# Side-chain replacements in a nanobody against a DUF2171 protein

The target, a DUF2171 domain-containing protein from Cyanophyceae, presents a site where aliphatic side chains and prolines lie among acidic and other polar groups, spread over strands, loops and a helix. A nanobody must cover the nonpolar surface while leaving the polar groups access to water or a suitable partner. All structures and binding outcomes here are computed, and none has been measured.

Target sequence: MNVSQIKEHLPVYAEGPGGLEGASDTHIGNIDSVEGGNYVKLTKNNAPDGQHHWFPISWVRAVDERAVYLNKTVDEVAKELLNEQPAGV

Starting nanobody sequence: EVQLVESGGGVVQPGGSLRLSCAASGFEVGLNGMYWYRQAAGIERELIASINVRGITKYVDSVKGRFTISRDNSENTMYLQMNSLRAEDTGLYYCTAGLFRADPDRGGNGADYWGQGTLVTVSS

Here is the predicted structure of the unmutated complex.
Amino acid sequence: MNVSQIKEHLPVYAEGPGGLEGASDTHIGNIDSVEGGNYVKLTKNNAPDGQHHWFPISWVRAVDERAVYLNKTVDEVAKELLNEQPAGV
Amino acid sequence: EVQLVESGGGVVQPGGSLRLSCAASGFEVGLNGMYWYRQAAGIERELIASINVRGITKYVDSVKGRFTISRDNSENTMYLQMNSLRAEDTGLYYCTAGLFRADPDRGGNGADYWGQGTLVTVSS
């Protein structure tokens, strides 16, 4: 995966329920920027709470012209998504 | 308000067909993963079919080749075409969507939204 493929405004999808694992099925937000080469920032406009959130770039399973697909389930995202800008970015 | 309304269930003989519908409001069917579950008496709800945002479909082995999930984005409706029905297909059929509504600041997650289900009875 090439980091430059992670373009502003792309929708981001987490994986759906287990047992039929495959492409991500749940929209969690949209790309704002990639920060420090290590984290991805989500836009406010597509967040349920109207705030920016961040996740490590290692969560990205795939990127195409339409979307970013994570290797995390919606439950894992809800538990681990960062609510503040990570240190060192 | 998110709503999901299942319909199209009924009584059918073995080998028969039914088409179930899942009318959605409050979100766009074409922008979310969508799922069909079924629940037989005394058994936990079983995920049987999914369609993702790219249109890729997946099925459990017990329905593969007999059931087809599809959607019509202009009608905001998902379907389950059920062919070659068997007695073991009897149950209450639910649709749901992969929606992320939780407040991430409080560690929340997506809420599961379920309709009331539509009953399918396969009997001779």
């Amino acid at each position: 995966m090439n980091v430059s493929q992670i373009k502003e405004h792309l929708p981001v999808y987490a994986e759906g329920p287990g047992g039929l694992e495959g492409a991500s099925d749940t929209h969690i937000g949209n790309i704002d920027s990639v920060e420090g080469g290590n984290y991805v920032k989500l836009t406010k406009n597509n967040a349920p709470d109207g705030q920016h959130h961040w996740f490590p770039i290692s969560w990205v399973r795939a990127v195409d012209e339409r979307a970013v697909y994570l290797n995390k389930t919606v439950d894992e995202v809800a538990k681990e998504l960062l609510n503040e800008q990570p240190a060192g970015v | 308000e998110v709503q999901l309304v299942e319909s199209g269930g009924g009584v059918v003989q073995p080998g028969g067909s039914l088409r179930l519908s899942c009318a959605a409001s409050g979100f766009e069917v074409g922008l979310n993963g969508m799922y069909w579950y079924r629940q037989a008496a005394g058994i936990e709800r079983e995920l049987i079919a999914s369609i993702n945002v790219r249109g890729i479909t997946k099925y459990v082995d017990s329905v593969k080749g007999r059931f087809t999930i599809s959607r019509d984005n202009s009608e905001n409706t998902m379907y389950l075409q059920m062919n070659s029905l068997r007695a073991e297909d009897t149950g209450l059929y639910y649709c749901t969507a992969g929606l992320f509504r939780a407040d991430p600041d409080r560690g929340g997650n997506g809420a599961d939204y379920w309709g009331q289900g539509t009953l399918v009875t396969v009997s001779s």

Each variant carries one replacement and is compared with the working design, the best sequence up to that point.

## 1. G to A at position 33

The predicted effect of G to A at position 33, in CDR1, is neutral, and glycine stays. Binder G33 forms a backbone-to-backbone hydrogen bond with target D25. The variant cannot be placed reliably on the target, so the fate of that bond is unknown.

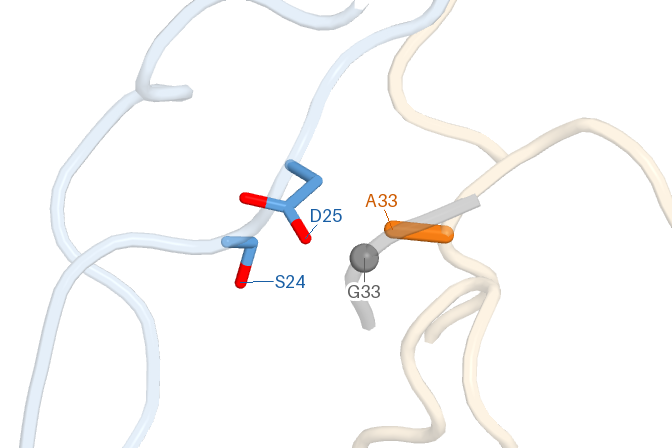
G to A at position 33, with the old residue in gray, the new one in orange, and target S24 and D25 in blue. Only one of the repeated predictions is pictured each time, with dashes for its possible hydrogen bonds; only those that persist from model to model count as bonds in the text.

## 2. L to H at position 99

L to H at position 99, in CDR3, is computed to be neutral and is not kept. Leucine only grazes target T26, and histidine grazes T26 and V74. Such marginal contact may explain why a more polar side chain is tolerated.

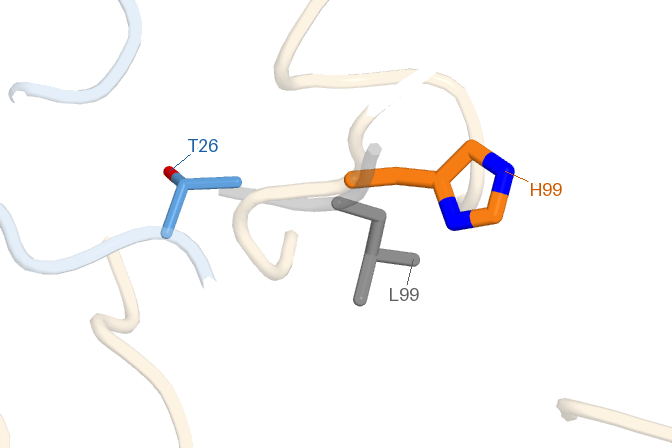
L to H at position 99, beside target T26.

## 3. N to F at position 109

N to F at position 109, in CDR3, leaves the prediction about the same, so asparagine remains. Asparagine makes faint contact with target D75, whereas phenylalanine lies against target P48, D49 and H53. Binder V53 also gains a backbone hydrogen bond to target D25. Why these additions bring no benefit is unclear.

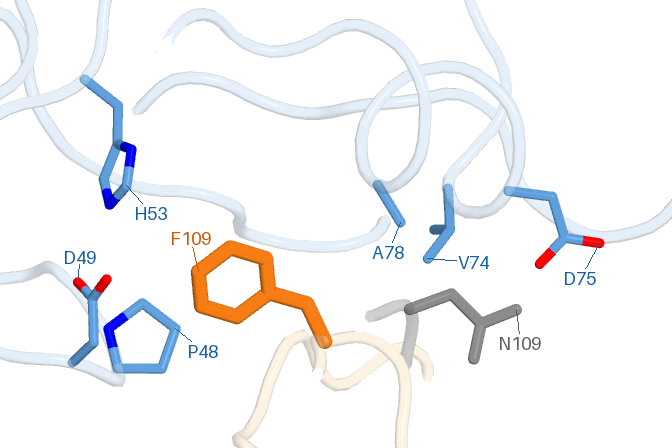
N to F at position 109, with target P48, D49, H53 and D75.

## 4. L to W at position 31

Neither a gain nor a loss is predicted for L to W at position 31, in CDR1, and leucine is retained. It lightly contacts target Y13 and H27. The modelled placement of the variant is too uncertain to say how the larger indole ring fits.

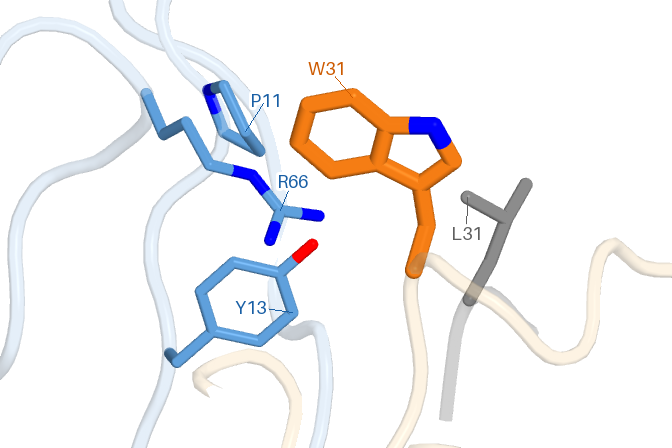
L to W at position 31, near target P11, Y13 and R66.

## 5. V to L at position 53

V to L at position 53, in CDR2, gives a predicted loss and is discarded. Valine rests against target Y13, while the variant has no dependable binding geometry. A short, β-branched side chain may fit beside that ring better than a longer one, though the structure cannot confirm this.

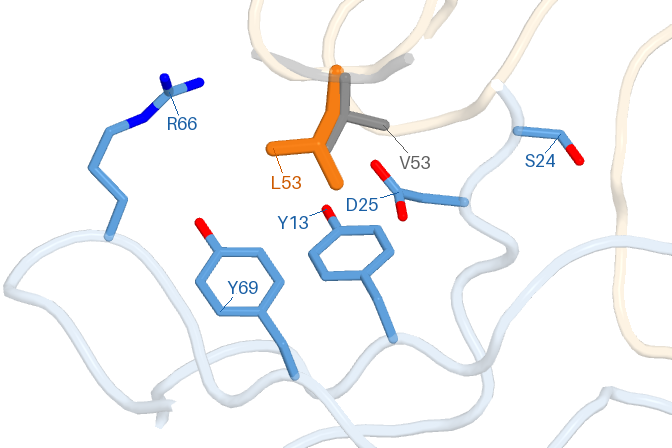
V to L at position 53, with target Y13, D25 and Y69.

## 6. G to L at position 108

G to L at position 108, in CDR3, gives a large predicted gain and enters the working design. Glycine has no persistent target contact, but leucine sits against target P48, D49, H53 and A78. It probably helps by burying nonpolar surface where a loop, a strand and the helix meet.

Elsewhere, binder L47 gains contact with target G19, binder A102 meets target D49, and binder N52 hydrogen-bonds to the backbone of target G22. Binder Y35 leaves target P17, and binder R54 is no longer near the like charge of target R61. These shifts may also affect the result.

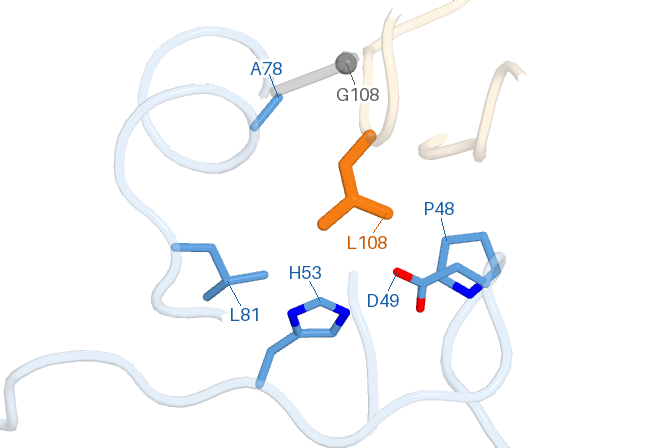
G to L at position 108, among target P48, D49, H53, A78 and L81.

## 7. N to S at position 109

The predicted effect of N to S at position 109 is negligible, and the working design stands. Both small polar residues only skim target A78, although binder L108 loses its contact with that alanine. Together with variant 3, this suggests a permissive CDR3 position.

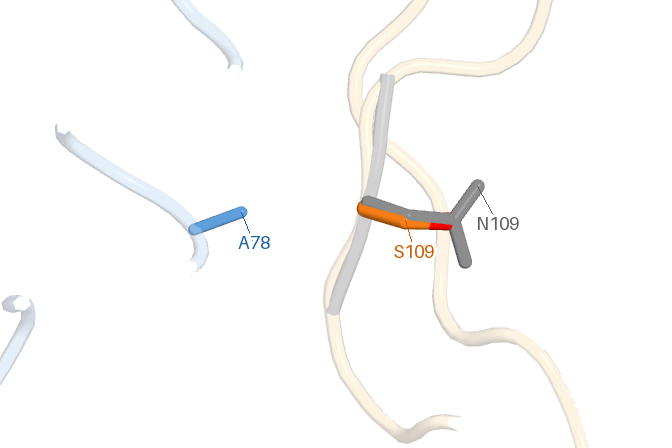
N to S at position 109, next to target A78.

## 8. G to Y at position 98

G to Y at position 98, in CDR3, is computed to be favorable and is carried forward. The backbone hydrogen bond to target T26 persists, and the new ring reaches target P17 and V74. Aromatic rings pair well with proline and aliphatic groups, a plausible source of the gain. Binder L31 also settles against target H27, while target A23 loses a backbone hydrogen bond with binder N52 and contact with binder K58.

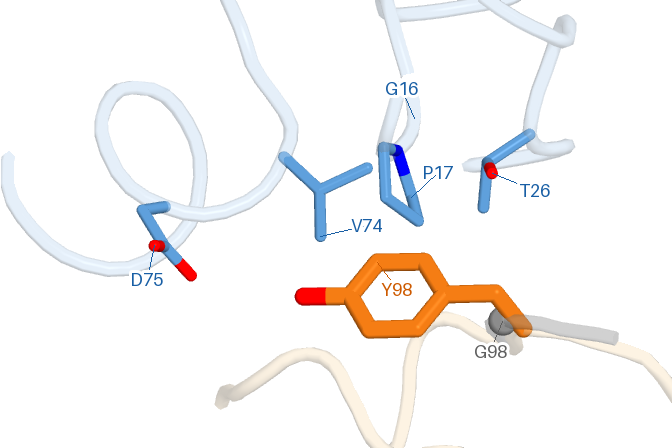
G to Y at position 98, with target G16, P17, T26 and V74.

## 9. A to F at position 102

A to F at position 102, in CDR3, makes little predicted difference and is set aside. Both side chains lie against target P48 and D49. The ring finds no new partner, so a methyl group appears sufficient.

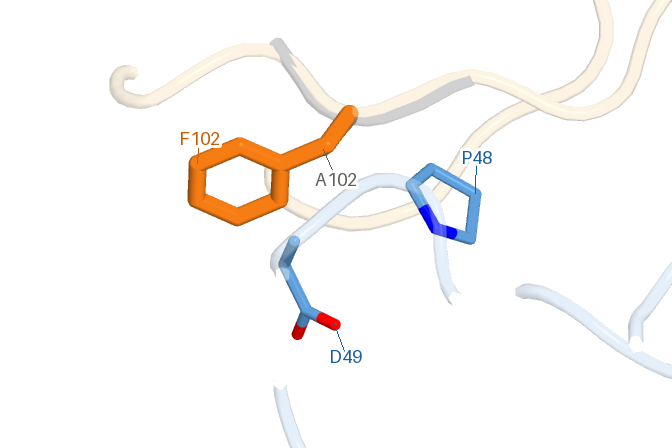
A to F at position 102, beside target P48 and D49.

## 10. G to F at position 110

The predicted effect of G to F at position 110, in CDR3, is strongly negative, so glycine stays. Glycine just brushes target V74 and D75, whereas phenylalanine engages target T26, I28, V74, V77 and A78. Binder F100 already covers most of that patch, so the added ring may crowd the loop. Binder N52 gains contact with target S24, but binder L31 and L108 lose their packing against target H27 and A78, respectively.

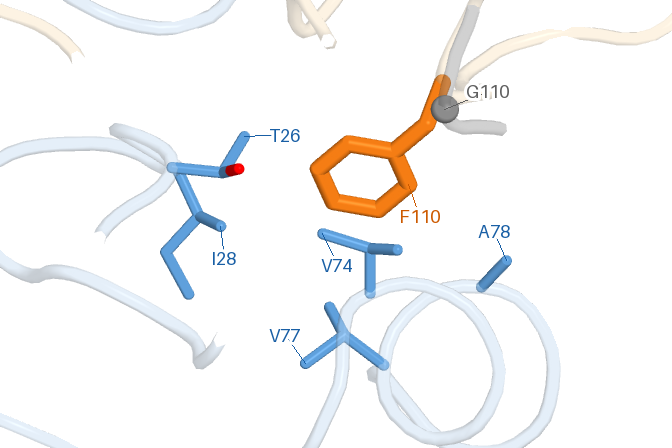
G to F at position 110, among target T26, I28, V74, V77 and A78.

## 11. Y to T at position 35

Y to T at position 35, in CDR1, is computed to be neutral and is not adopted. Tyrosine touches and hydrogen-bonds to target S24, while the shorter threonine has no lasting contact. Backbone-mediated hydrogen bonds from binder N32, G33 and Y98 to target H27, D25 and T26, respectively, also disappear. A new salt bridge between binder R54 and target D25 may compensate, or the lost bonds may be worth little.

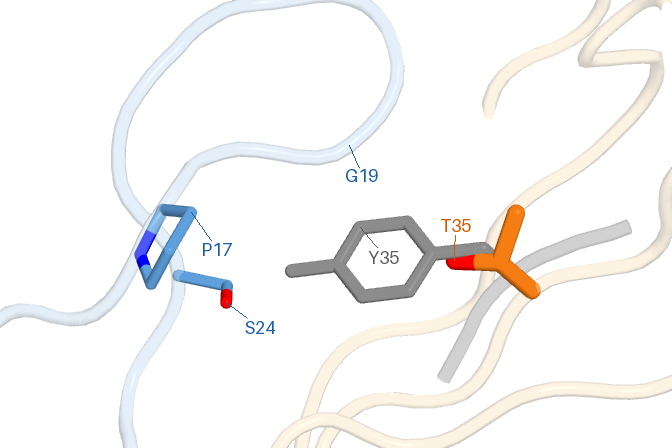
Y to T at position 35, near target P17, G19 and S24.

## 12. F to Q at position 100

A large predicted loss follows F to Q at position 100, in CDR3, and phenylalanine is retained. Its ring spans target I28, P48, V74, V77 and A78. Glutamine still meets I28, P48 and V74 but gives up V77 and A78. The likely cost is poorer coverage of this hydrophobic patch, together with taking an amide out of water without replacing its hydrogen bonds.

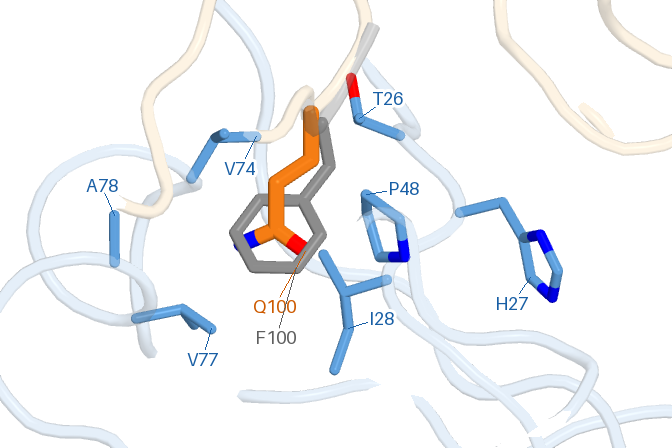
F to Q at position 100, with target I28, P48, V74, V77 and A78.

## 13. G to A at position 33

G to A at position 33, now made alongside binder Y98 and L108, has a positive predicted effect and joins the working design. Glycine's backbone hydrogen bond with target D25 gives way to light contact with target S24 and D25. Binder N32 and Y98 lose their hydrogen bonds to target H27 and T26, respectively, and binder Y35 no longer packs against target S24.

These contacts do not explain the gain. Alanine may restrict CDR1 flexibility, but the same replacement is neutral in variant 1, so any such benefit appears to depend on the surrounding sequence.

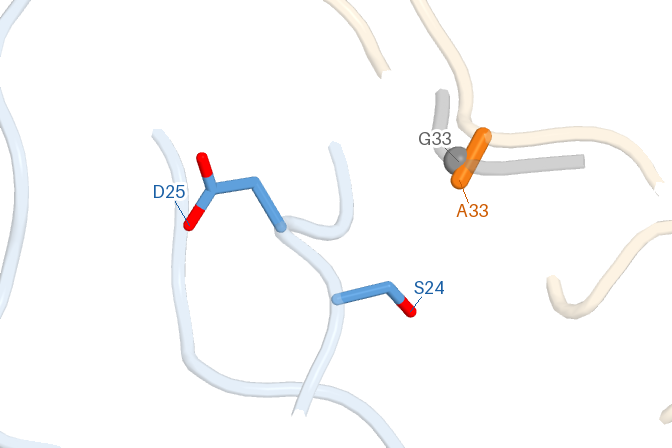
G to A at position 33, beside target S24 and D25.

## 14. L to A at position 31

L to A at position 31, in CDR1, is computed to be unfavorable and is dropped. Leucine now rests against target P11 and H27, whereas alanine scarcely reaches target Y13 and H27. The lost nonpolar contact probably outweighs the restored hydrogen bond from binder N32 to the target H27 backbone. A need for some bulk would also fit the earlier tolerance of tryptophan.

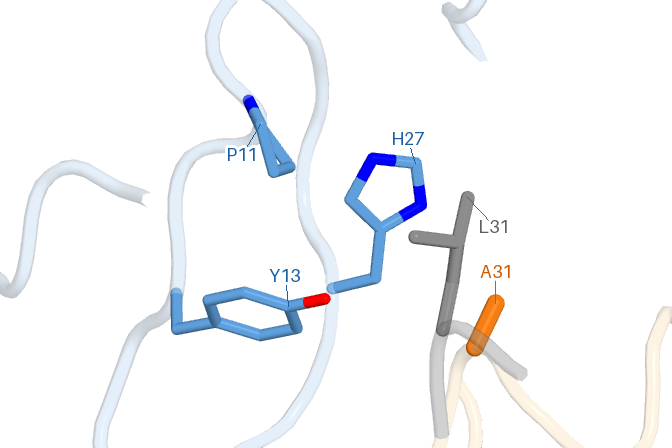
L to A at position 31, with target P11, Y13 and H27.

## 15. R to V at position 101

With R to V at position 101, in CDR3, the prediction is essentially unchanged, and arginine remains. Either residue makes only glancing contact with target P48, which suggests that neither length nor charge matters much here.

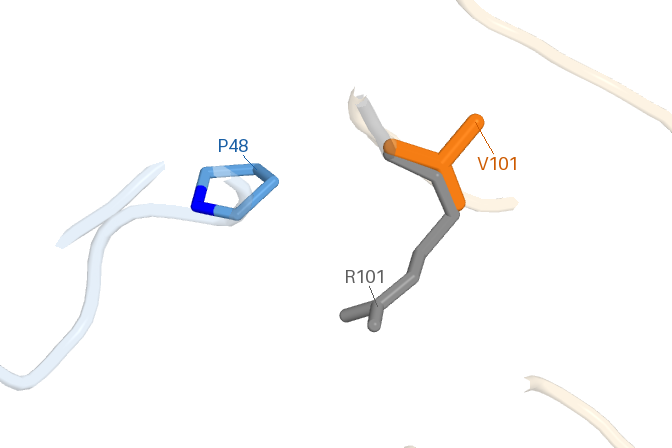
R to V at position 101, near target P48.

## 16. L to Y at position 108

L to Y at position 108, in CDR3, is computed to be strongly unfavorable, so leucine stays. Leucine fits against target P48, D49 and H53. Tyrosine contacts target P48, H53 and A78 and hydrogen-bonds to D49 and H53, so the contacts alone do not account for the loss. Its long, rigid ring may fit less well, and the new bonds may not repay the cost of dehydrating the polar groups.

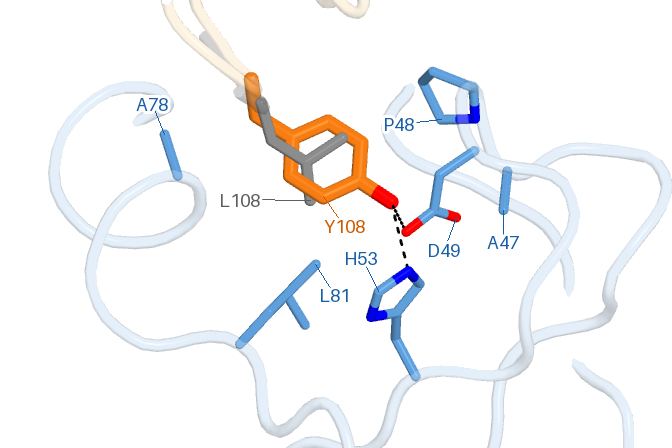
L to Y at position 108, among target P48, D49, H53 and A78.

## 17. R to D at position 54

R to D at position 54, a charge reversal in CDR2, has a neutral predicted effect and is not kept. Arginine hydrogen-bonds to target Y69, while aspartate forms a salt bridge with target R66. One polar interaction seems to substitute for the other.

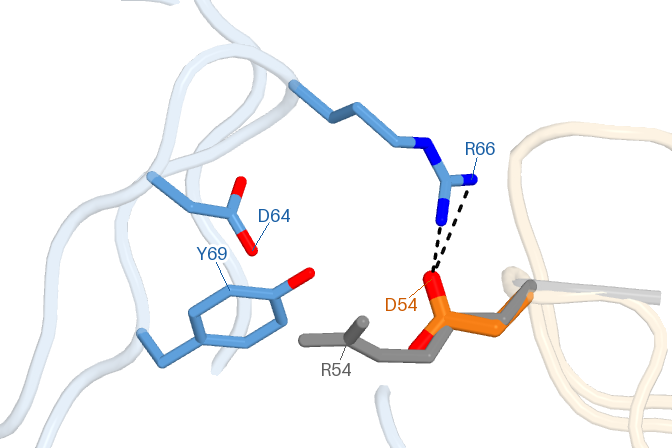
R to D at position 54, with target D64, R66 and Y69.

## 18. Y to K at position 35

No appreciable change is predicted for Y to K at position 35, in CDR1, and tyrosine remains. Its hydrogen bond to target S24 is exchanged for one from lysine to the backbone of target G18. Since threonine fares similarly without steady contact, neither bond appears essential.

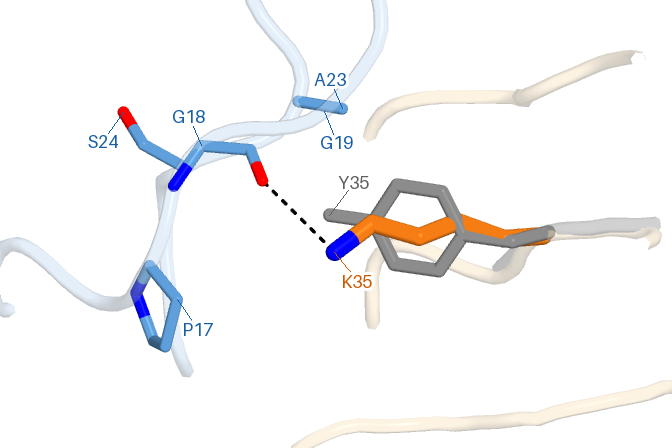
Y to K at position 35, near target G18 and S24.

## The final design and what the target favors

The best design overall combines G to L at position 108, G to Y at position 98 and G to A at position 33. It shows a large predicted gain over the start, and its interface is modelled with confidence.

Final nanobody sequence: EVQLVESGGGVVQPGGSLRLSCAASGFEVGLNAMYWYRQAAGIERELIASINVRGITKYVDSVKGRFTISRDNSENTMYLQMNSLRAEDTGLYYCTAYLFRADPDRGLNGADYWGQGTLVTVSS

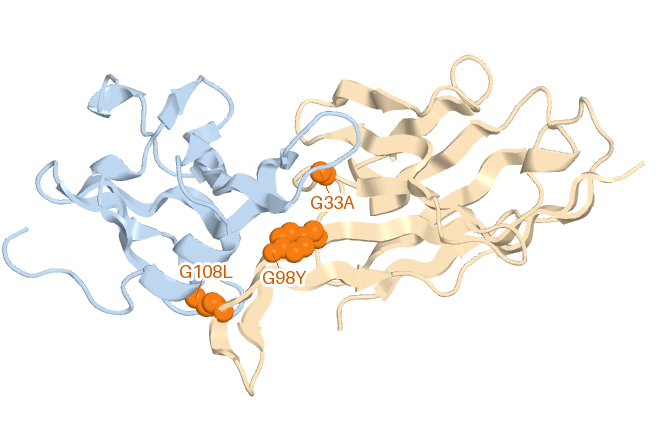
The final complex, with the target in pale blue, the binder in pale orange and the side chains that differ from the start as orange spheres.

The predictions favor an interface carried by well-fitted, largely nonpolar side chains in CDR3. They prefer phenylalanine at binder position 100, over target I28, P48, V74, V77 and A78; leucine at 108, against target P48, D49 and H53; and tyrosine at 98, against target G16, P17 and V74. Support comes from leucine at 31 beside target P11 and H27, valine at 53 beside target Y13 and, with this CDR3, alanine at 33. Binder positions 35, 54, 99, 101, 102 and 109 tolerate the replacements tried, without predicted benefit.

The predictions disfavor a polar amide at binder position 100, tyrosine in place of leucine at 108, a bulky ring in place of glycine at 110, truncation at 31 and lengthening to leucine at 53. Overall, they favor side chains that match the size and polarity of each patch over those that merely add contacts or hydrogen bonds.